# A minibinder against a bacterial VOC family protein

The target is a bacterial protein of the vicinal oxygen chelate (VOC) family, possibly a single domain of it. Its site combines helix and strand surfaces with neighboring loops.

Target sequence: MPVTRLNHAVLYVRDVERSVAFYSDVLGFRTVMGFPGAAFLQAPGSTNDHDLGLFQIGSAAADSGAGRTSVGLYHLAWEVDTLDELERIGAELAKADALVGAGDHGTTKALYAKDPDGLEFEVSWLLPADLITEEILRQARSKPTQPLDIARAKQQFGAQTKGGVGISLPA

Starting minibinder, 69 residues: MSKKDKFYKKILKEVVKHLKKKKLRFNLSVAKEIEEYLKEGDYESAAKYFKASEVFLKPYAPKYFKLLQ

Predicted complex (target, then binder):
Amino acid sequence: MPVTRLNHAVLYVRDVERSVAFYSDVLGFRTVMGFPGAAFLQAPGSTNDHDLGLFQIGSAAADSGAGRTSVGLYHLAWEVDTLDELERIGAELAKADALVGAGDHGTTKALYAKDPDGLEFEVSWLLPADLITEEILRQARSKPTQPLDIARAKQQFGAQTKGGVGISLPA
Amino acid sequence: MSKKDKFYKKILKEVVKHLKKKKLRFNLSVAKEIEEYLKEGDYESAAKYFKASEVFLKPYAPKYFKLLQ
């Protein structure tokens, strides 16, 4: 068998208890294992043993250098199954002052957020493969980012339509 | 510039000021995007972006959504 999936990511964080509280309270992750200065979290809908490791390096740690002028991890992306859940998560991120952006990329409806250490992550609903039309693909190629209108997306695709089913791209 | 465009421009400038007051990350992000559309003279896209963001902004700017309907 070849590589099958991303098993987990590991982040250095300033304060592991603070980060656990954020991912737990806002995104619903649960701690499945840990030791002093480290925690291993599972996303609420995941079938992995854990999806995210957090290793504490202290309050004096510098900000991530990753950005437009430095190579590095841009963001991790997490997935939700419905547009209702994407909307709910977006509201929780906004309430926590973690939400920094939102975009409609055609086959992906995305929220962008920062965790307590300023590390960016995405939460997305992926249009299921059987709902992708040539018109959707043509518009995504010509206008790769448009404002995210979750209410309109729910009207178009259904608020409870399960996303991430099949391959959502040729790109 | 049409009467609709003049109205949208006036209201969206007020929206930008209002969104910037609390210094909340998403509010500032939306305000920045609106400002870019206003700079381009694309008042309809600015209004569309503001309206699209309603679910996350309504607690902070509820009156402006009705004005731009």
């Amino acid at each position: 068998m070849p590589v099958t999936r991303l098993n987990h990511a590991v982040l250095y964080v300033r304060d592991v208890e603070r980060s656990v509280a954020f991912y737990s309270d806002v995104l619903g992750f649960r701690t499945v294992m840990g030791f002093p200065g480290a925690a291993f979290l599972q996303a609420p809908g995941s079938t992995n043993d854990h999806d995210l490791g957090l290793f504490q390096i202290g309050s004096a740690a510098a900000d991530s250098g990753a950005g437009r002028t430095s190579v590095g991890l841009y963001h991790l992306a997490w997935e939700v199954d419905t547009l209702d859940e994407l909307e709910r998560i977006g509201a929780e991120l906004a309430k926590a002052d973690a939400l920094v952006g939102a975009g409609d990329h055609g086959t992906t409806k995305a929220l962008y957020a920062k965790d307590p250490d300023g590390l960016e992550f995405e939460v997305s609903w992926l249009l299921p493969a059987d709902l992708i039309t040539e018109e959707i693909l043509r518009q995504a190629r010509s206008k790769p980012t448009q404002p995210l209108d979750i209410a309109r997306a729910k009207q178009q695709f259904g608020a409870q339509t399960k996303g991430g089913v099949g391959i959502s791209l040729p790109a | 510039m049409s009467k609709k465009d003049k109205f949208y421009k006036k209201i969206l400038k007020e929206v930008v000021k209002h969104l910037k007051k609390k210094k909340l990350r998403f509010n500032l992000s939306v305000a920045k995007e609106i400002e870019e559309y206003l700079k381009e003279g694309d008042y309809e896209s600015a209004a569309k972006y503001f309206k699209a963001s309603e679910v996350f902004l309504k607690p902070y700017a509820p009156k402006y959504f009705k004005l731009l309907q």

The binder's second helix and the loop before it lie along target residues D97 to G101. Its third helix reaches from the target helix bearing E87 to the target loop around P147. All structures and binding effects here are computed, not measured.

Each mutant is made from the parent sequence, meaning the best binder so far, and is compared with it. A mutation is carried forward only if it is predicted to improve binding.

## The contacts around target D97, E87 and L99

L24Q puts glutamine in place of a binder loop leucine that rests against target D97. The mutant is predicted to bind about as well as the parent sequence. Glutamine keeps the contact, which suggests that it does not require a hydrophobic side chain.

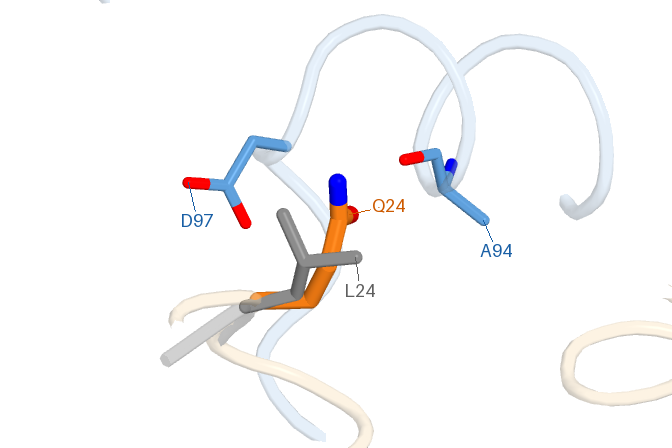
L24Q beside target A94 and D97, with the old side chain in gray, the new one in orange and target residues in blue. Dashes in these pictures mark polar contacts in a single prediction; the text follows the consensus of the predictions, so the two can differ.

V55L enlarges a valine in the binder's third helix that touches target E87. Predicted binding is essentially unchanged. Leucine meets the same glutamate and finds no further partner, so its extra carbon seems to add little.

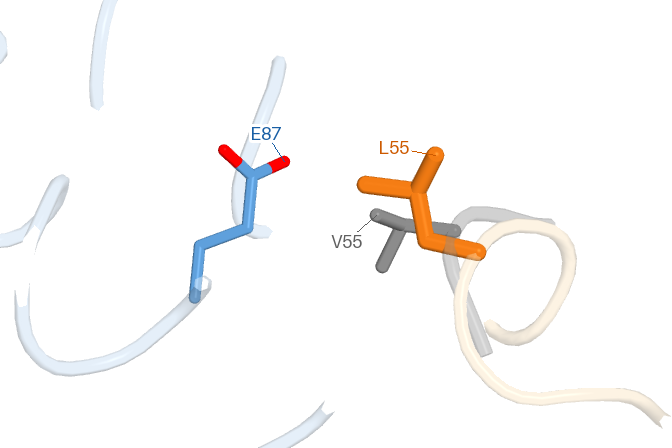
V55L next to target E87.

F56E replaces a phenylalanine of the third helix that sits among target G90, A91, L99, L111 and I150. This mutant is predicted to bind far worse, and it cannot be placed reliably on the target. The likely cause is the exchange of a large nonpolar ring for a carboxylate, which is costly to strip of water in a hydrophobic pocket.

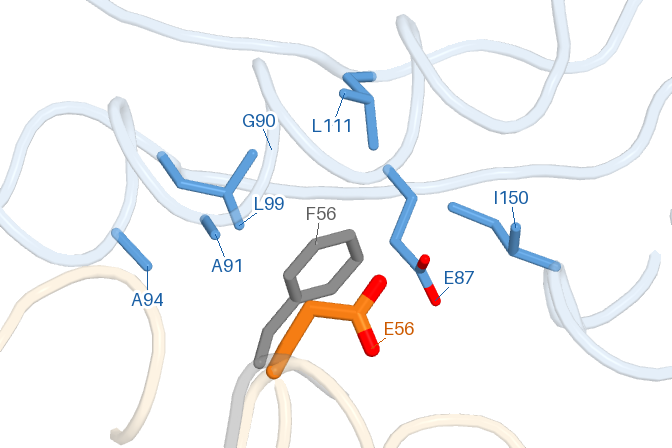
F56E laid onto the parent's pose, among target G90, A91, L99, L111 and I150.

L24S shortens the loop side chain that leans on target D97 and gives it a hydroxyl. The prediction is for worse binding. Serine only grazes the aspartate, so lost packing may contribute, as may a change in the shape the loop prefers.

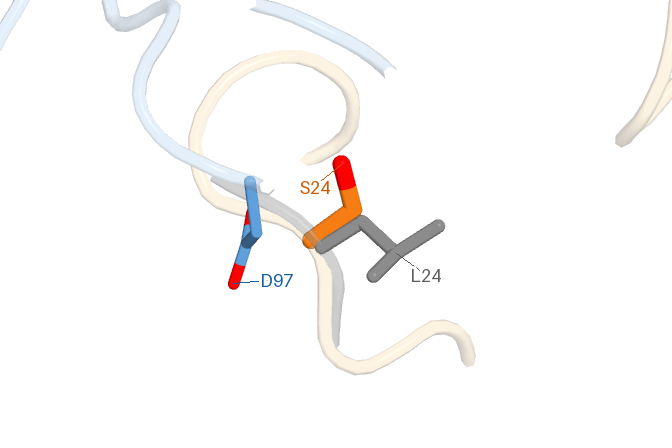
L24S beside target D97.

F26P alters a second-helix residue that lies against target L99 and G101 and makes a main-chain hydrogen bond with the backbone of L99. Binding is predicted to be far worse, with no dependable bound arrangement. Proline lacks both the aromatic ring and a backbone NH, and it restricts the chain, so it probably disrupts packing and backbone pairing together.

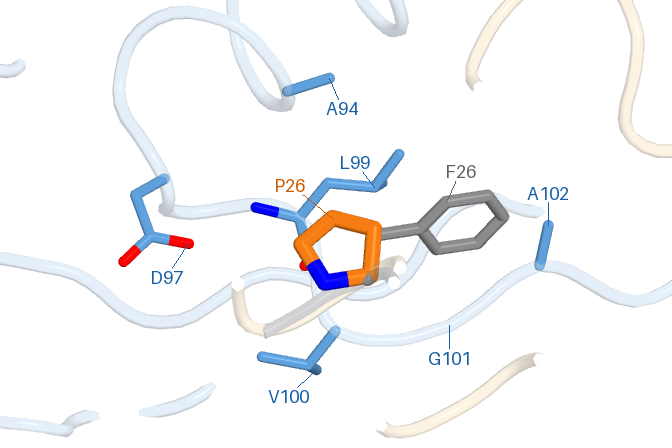
F26P laid onto the parent's pose, near target L99, V100, G101 and A102.

K48Q removes a positive charge on the third helix that sits close to the positive target R152. The mutant and the parent sequence are predicted to bind about equally. Glutamine makes no persistent contact with the target. The repulsion it relieves was presumably weak, as is common between flexible side chains in water.

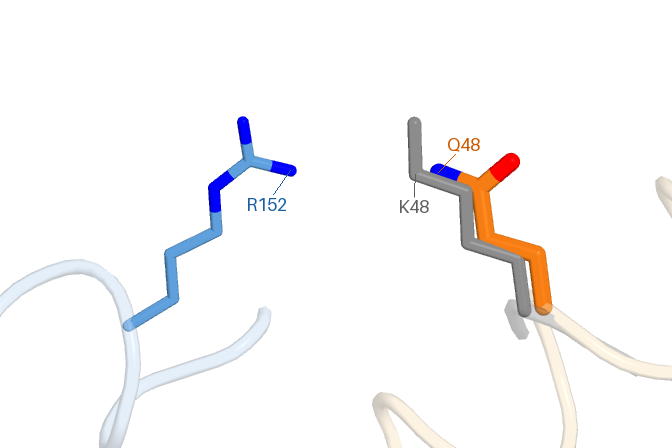
K48Q with target R152.

L24A trims the leucine touching target D97 to a methyl group. Predicted binding stays about level. Alanine makes as little contact with the aspartate as serine does, so lost packing alone cannot account for the serine result. The contacts do not explain the difference.

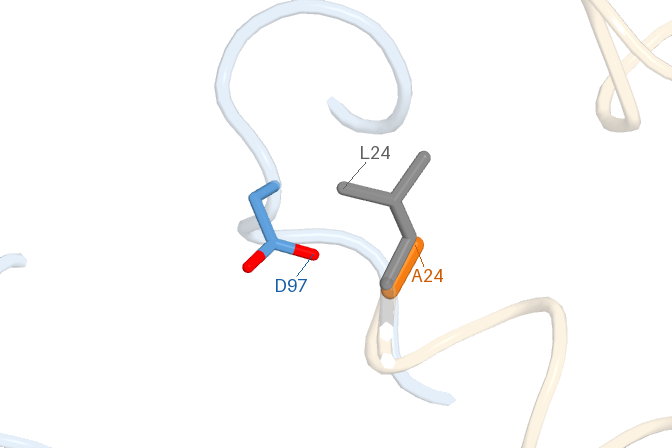
L24A beside target D97.

R25Y replaces a second-helix arginine that lies against target D97 and V100. Its backbone hydrogen-bonds to that aspartate, and its side chain bonds to the aspartate's backbone. The mutant is predicted to bind far worse. No trustworthy pose emerges, but a plausible reason is that a rigid ring cannot reproduce the reach and hydrogen bonding of arginine.

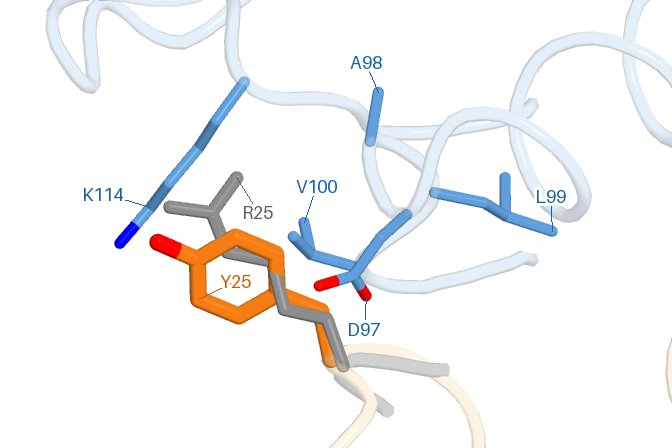
R25Y among target D97, A98, V100 and K114.

F26L swaps the ring that covers target L99 and G101 for a smaller, branched hydrophobe. Worse binding is predicted. Leucine keeps the backbone bond and packing with target L99 but does not reach G101. Binder R25 also loses its bond to the backbone of target D97, while binder S29 gains contact with target V100. The ring's reach appears to help seat this whole stretch.

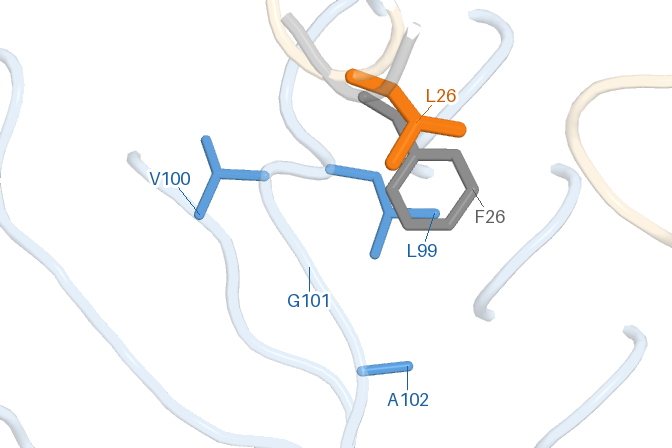
F26L against target L99, V100, G101 and A102.

F26I puts a beta-branched side chain in place of the same ring over target L99 and G101. This mutant is also predicted to bind worse. Isoleucine holds the interactions with target L99 and misses G101, and binder F56 loses contact with target A91 and I150. Hydrophobicity alone seems insufficient here, and a poor fit may shift the neighboring helix.

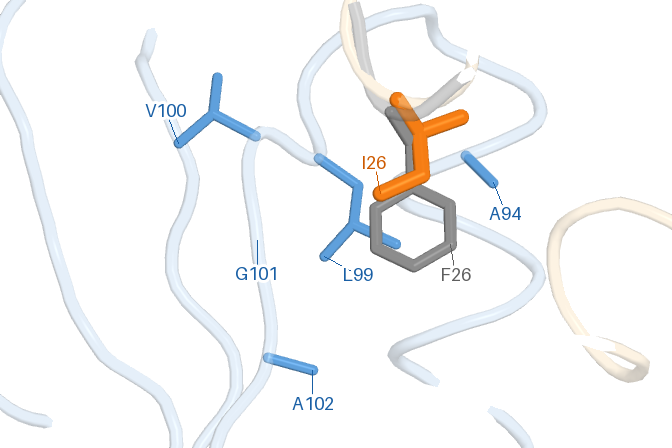
F26I near target A94, L99, G101 and A102.

## The third helix, from target E87 to the P147 loop

V55K places a positive charge where valine touches target E87. The predicted binding is much the same as before. Lysine keeps the packing and forms a salt bridge with the glutamate, and binder K48 no longer sits near target R152. The new ion pair probably gains little more than it costs in hydration and side-chain freedom.

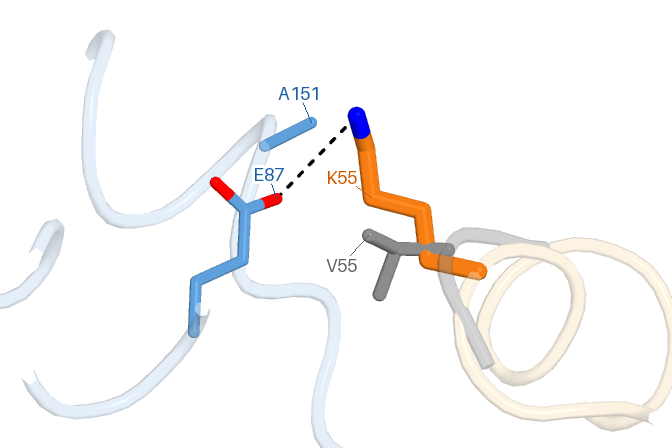
V55K with target E87 and A151.

Y49W changes the aromatic residue that rests on target P147. The mutant is predicted to bind better and becomes the parent sequence. Tryptophan covers target Q146 as well as P147. Binder K48 leaves the vicinity of target R152 and hydrogen-bonds to target Q146, and binder K48 and A52 both gain contact with the proline. The broader ring likely fits this loop more fully and helps the helix settle against it.

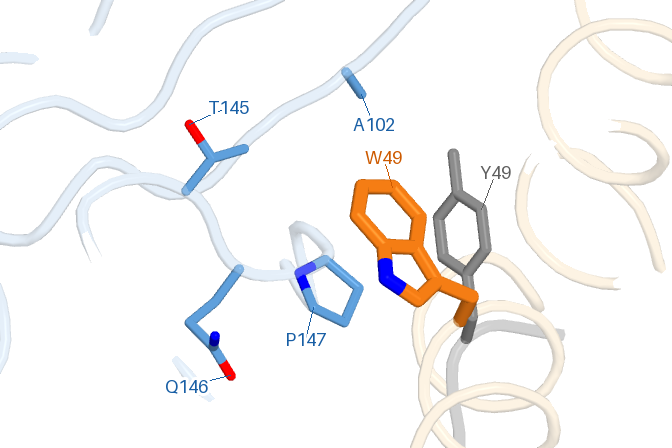
Y49W beside target A102, T145, Q146 and P147.

V55L, now in the presence of Y49W, again lengthens the side chain touching target E87. No appreciable change in binding is predicted. Leucine reaches target I150 as well as E87, but binder F56 loses contact with target A91, so the gain and loss may cancel.

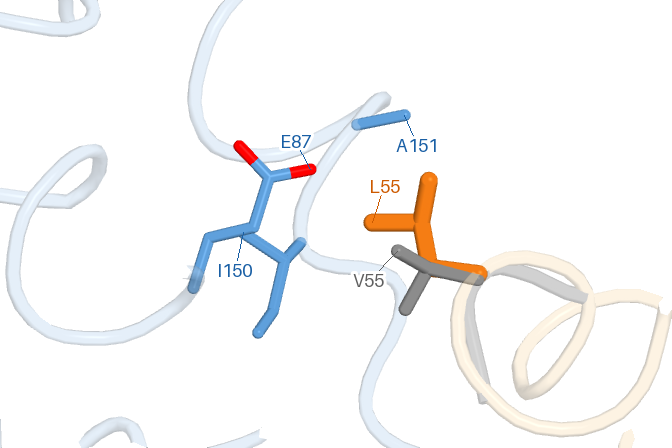
V55L with target E87, I150 and A151.

## The second helix and its loop, along target D97 to A102

R25Y, made in the parent sequence that carries Y49W, replaces the arginine that bonds to target D97 and lies against V100. The mutant is predicted to bind worse. This time there is a pose to inspect: tyrosine keeps the packing and the bond made by its own backbone, but the side-chain bond to the backbone of target D97 is gone. That loss is the likely cost.

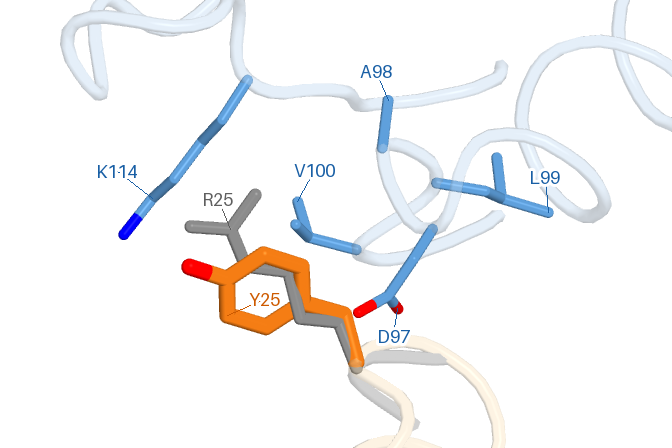
R25Y near target D97, A98, V100 and K114.

L24M exchanges the leucine against target D97 for an unbranched hydrophobe of similar size. It is predicted to bind neither better nor worse. Methionine preserves the contact, consistent with a position that accepts several kinds of side chain.

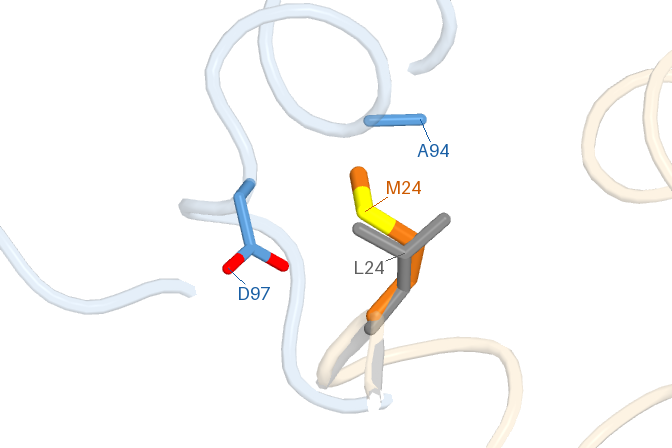
L24M beside target A94 and D97.

R25G removes the side chain that lies along target D97 and V100 and bonds to the aspartate's backbone. Predicted binding is worse. Only the hydrogen bond from the binder's own backbone survives. The missing side-chain interactions probably explain the result, and glycine may also loosen the helix.

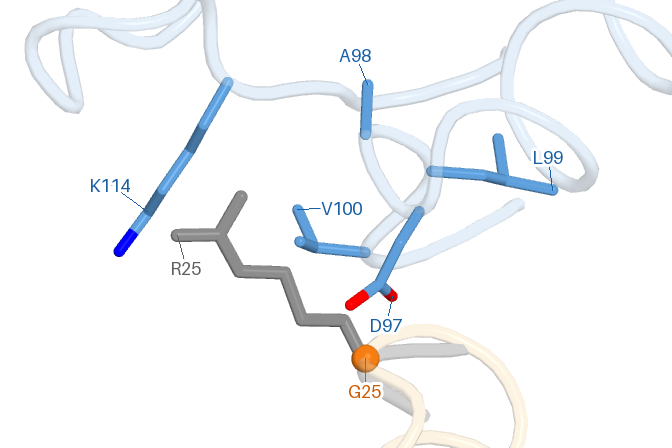
R25G with target D97, L99 and V100.

R25K substitutes another long, positive residue for the arginine on target D97 and V100. The mutant is predicted to match the parent sequence. Lysine retains the packing and hydrogen bonds and adds a salt bridge with target D97. Set beside tyrosine and glycine, this suggests that donating a hydrogen bond to the target backbone matters more than pairing with the aspartate's charge.

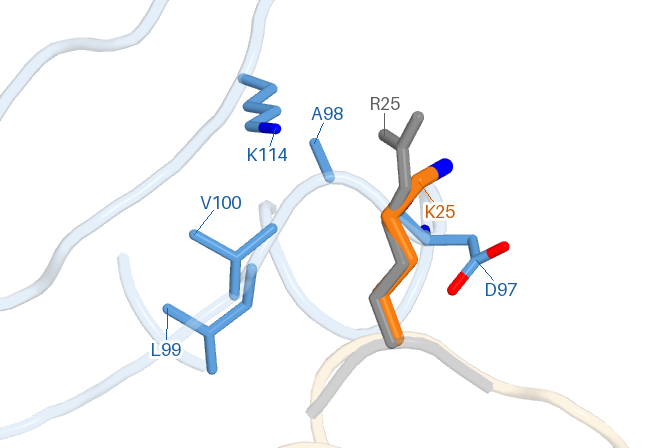
R25K among target D97, V100 and K114.

F26L is now made alongside Y49W, where the phenylalanine spans target L99, G101 and A102. The prediction is for far worse binding. Leucine keeps only its packing and backbone bond with target L99, and binder R25 again loses its bond to the backbone of target D97. The penalty may be larger than before because the ring covers more of the strand in this parent sequence.

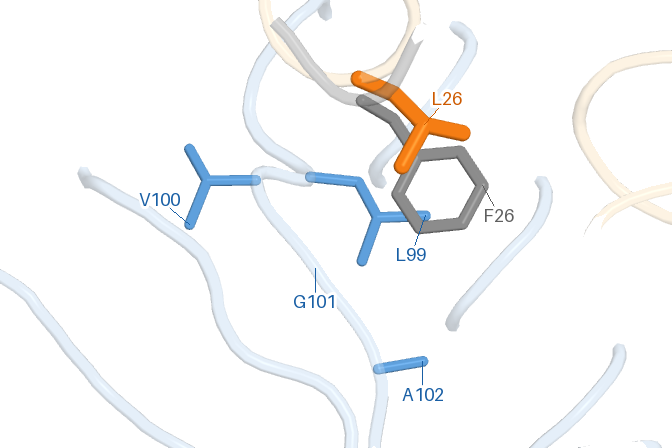
F26L over target L99, V100, G101 and A102.

N27S shortens a second-helix asparagine that has no lasting contact with the target. This mutant is predicted to bind better, and the mutation is kept. Serine makes no lasting contact either. Elsewhere, binder W49 extends onto target T145, binder L24 leaves target D97, and binder K48 loses its contacts with target Q146 and P147. These changes do not clearly explain the gain, though a small shift in how the binder sits is possible.

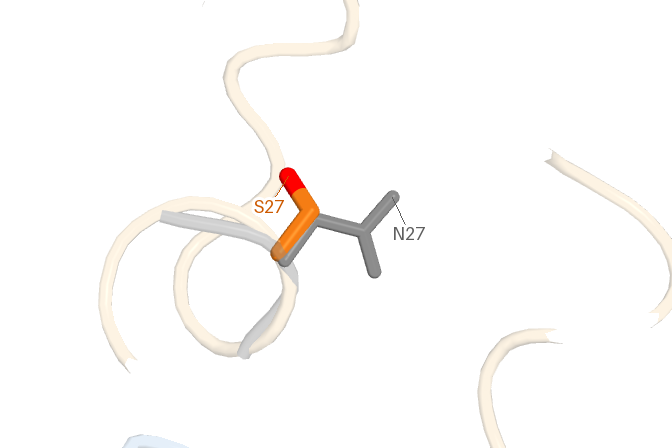
N27S on the binder, with no target residue close enough to be drawn.

## The interface as a whole

The best design carries Y49W+N27S. It is predicted to bind far better than the starting minibinder, and its interface is modelled with confidence.

Final sequence: MSKKDKFYKKILKEVVKHLKKKKLRFSLSVAKEIEEYLKEGDYESAAKWFKASEVFLKPYAPKYFKLLQ

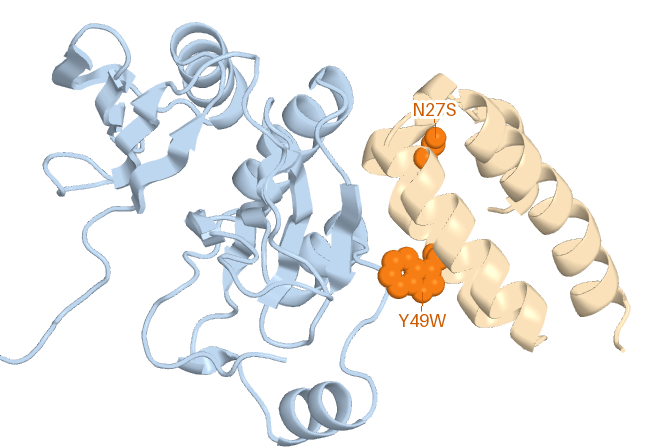
The final complex, with the target in pale blue, the binder in pale orange and the side chains changed by Y49W+N27S as orange spheres.

The predictions favor an interface built on aromatic side chains. Binder F56 fills the nonpolar pocket formed by target G90, A91, L99, L111 and I150. Binder F26 lies across target L99, G101 and A102 while pairing with the backbone of L99. At binder position 49, tryptophan is preferred to tyrosine against the target loop from T145 to P147.

The favored polar contacts mostly involve the target's backbone. Binder position 25 suits a long, flexible donor, arginine or lysine, that can reach the backbone of target D97. Binder S29 bonds to the backbone of target V100, and binder A52 rests on target P147 and D149, although neither is tested by mutation. Serine is favored over asparagine at binder position 27, apparently through an indirect effect.

The binder tolerates glutamine, alanine or methionine at position 24, glutamine at 48, and leucine or lysine at 55, and added salt bridges to target E87 or D97 bring no clear predicted gain. The predictions argue against glutamate at binder position 56, proline or smaller aliphatic residues at 26, tyrosine or glycine at 25, and serine at 24.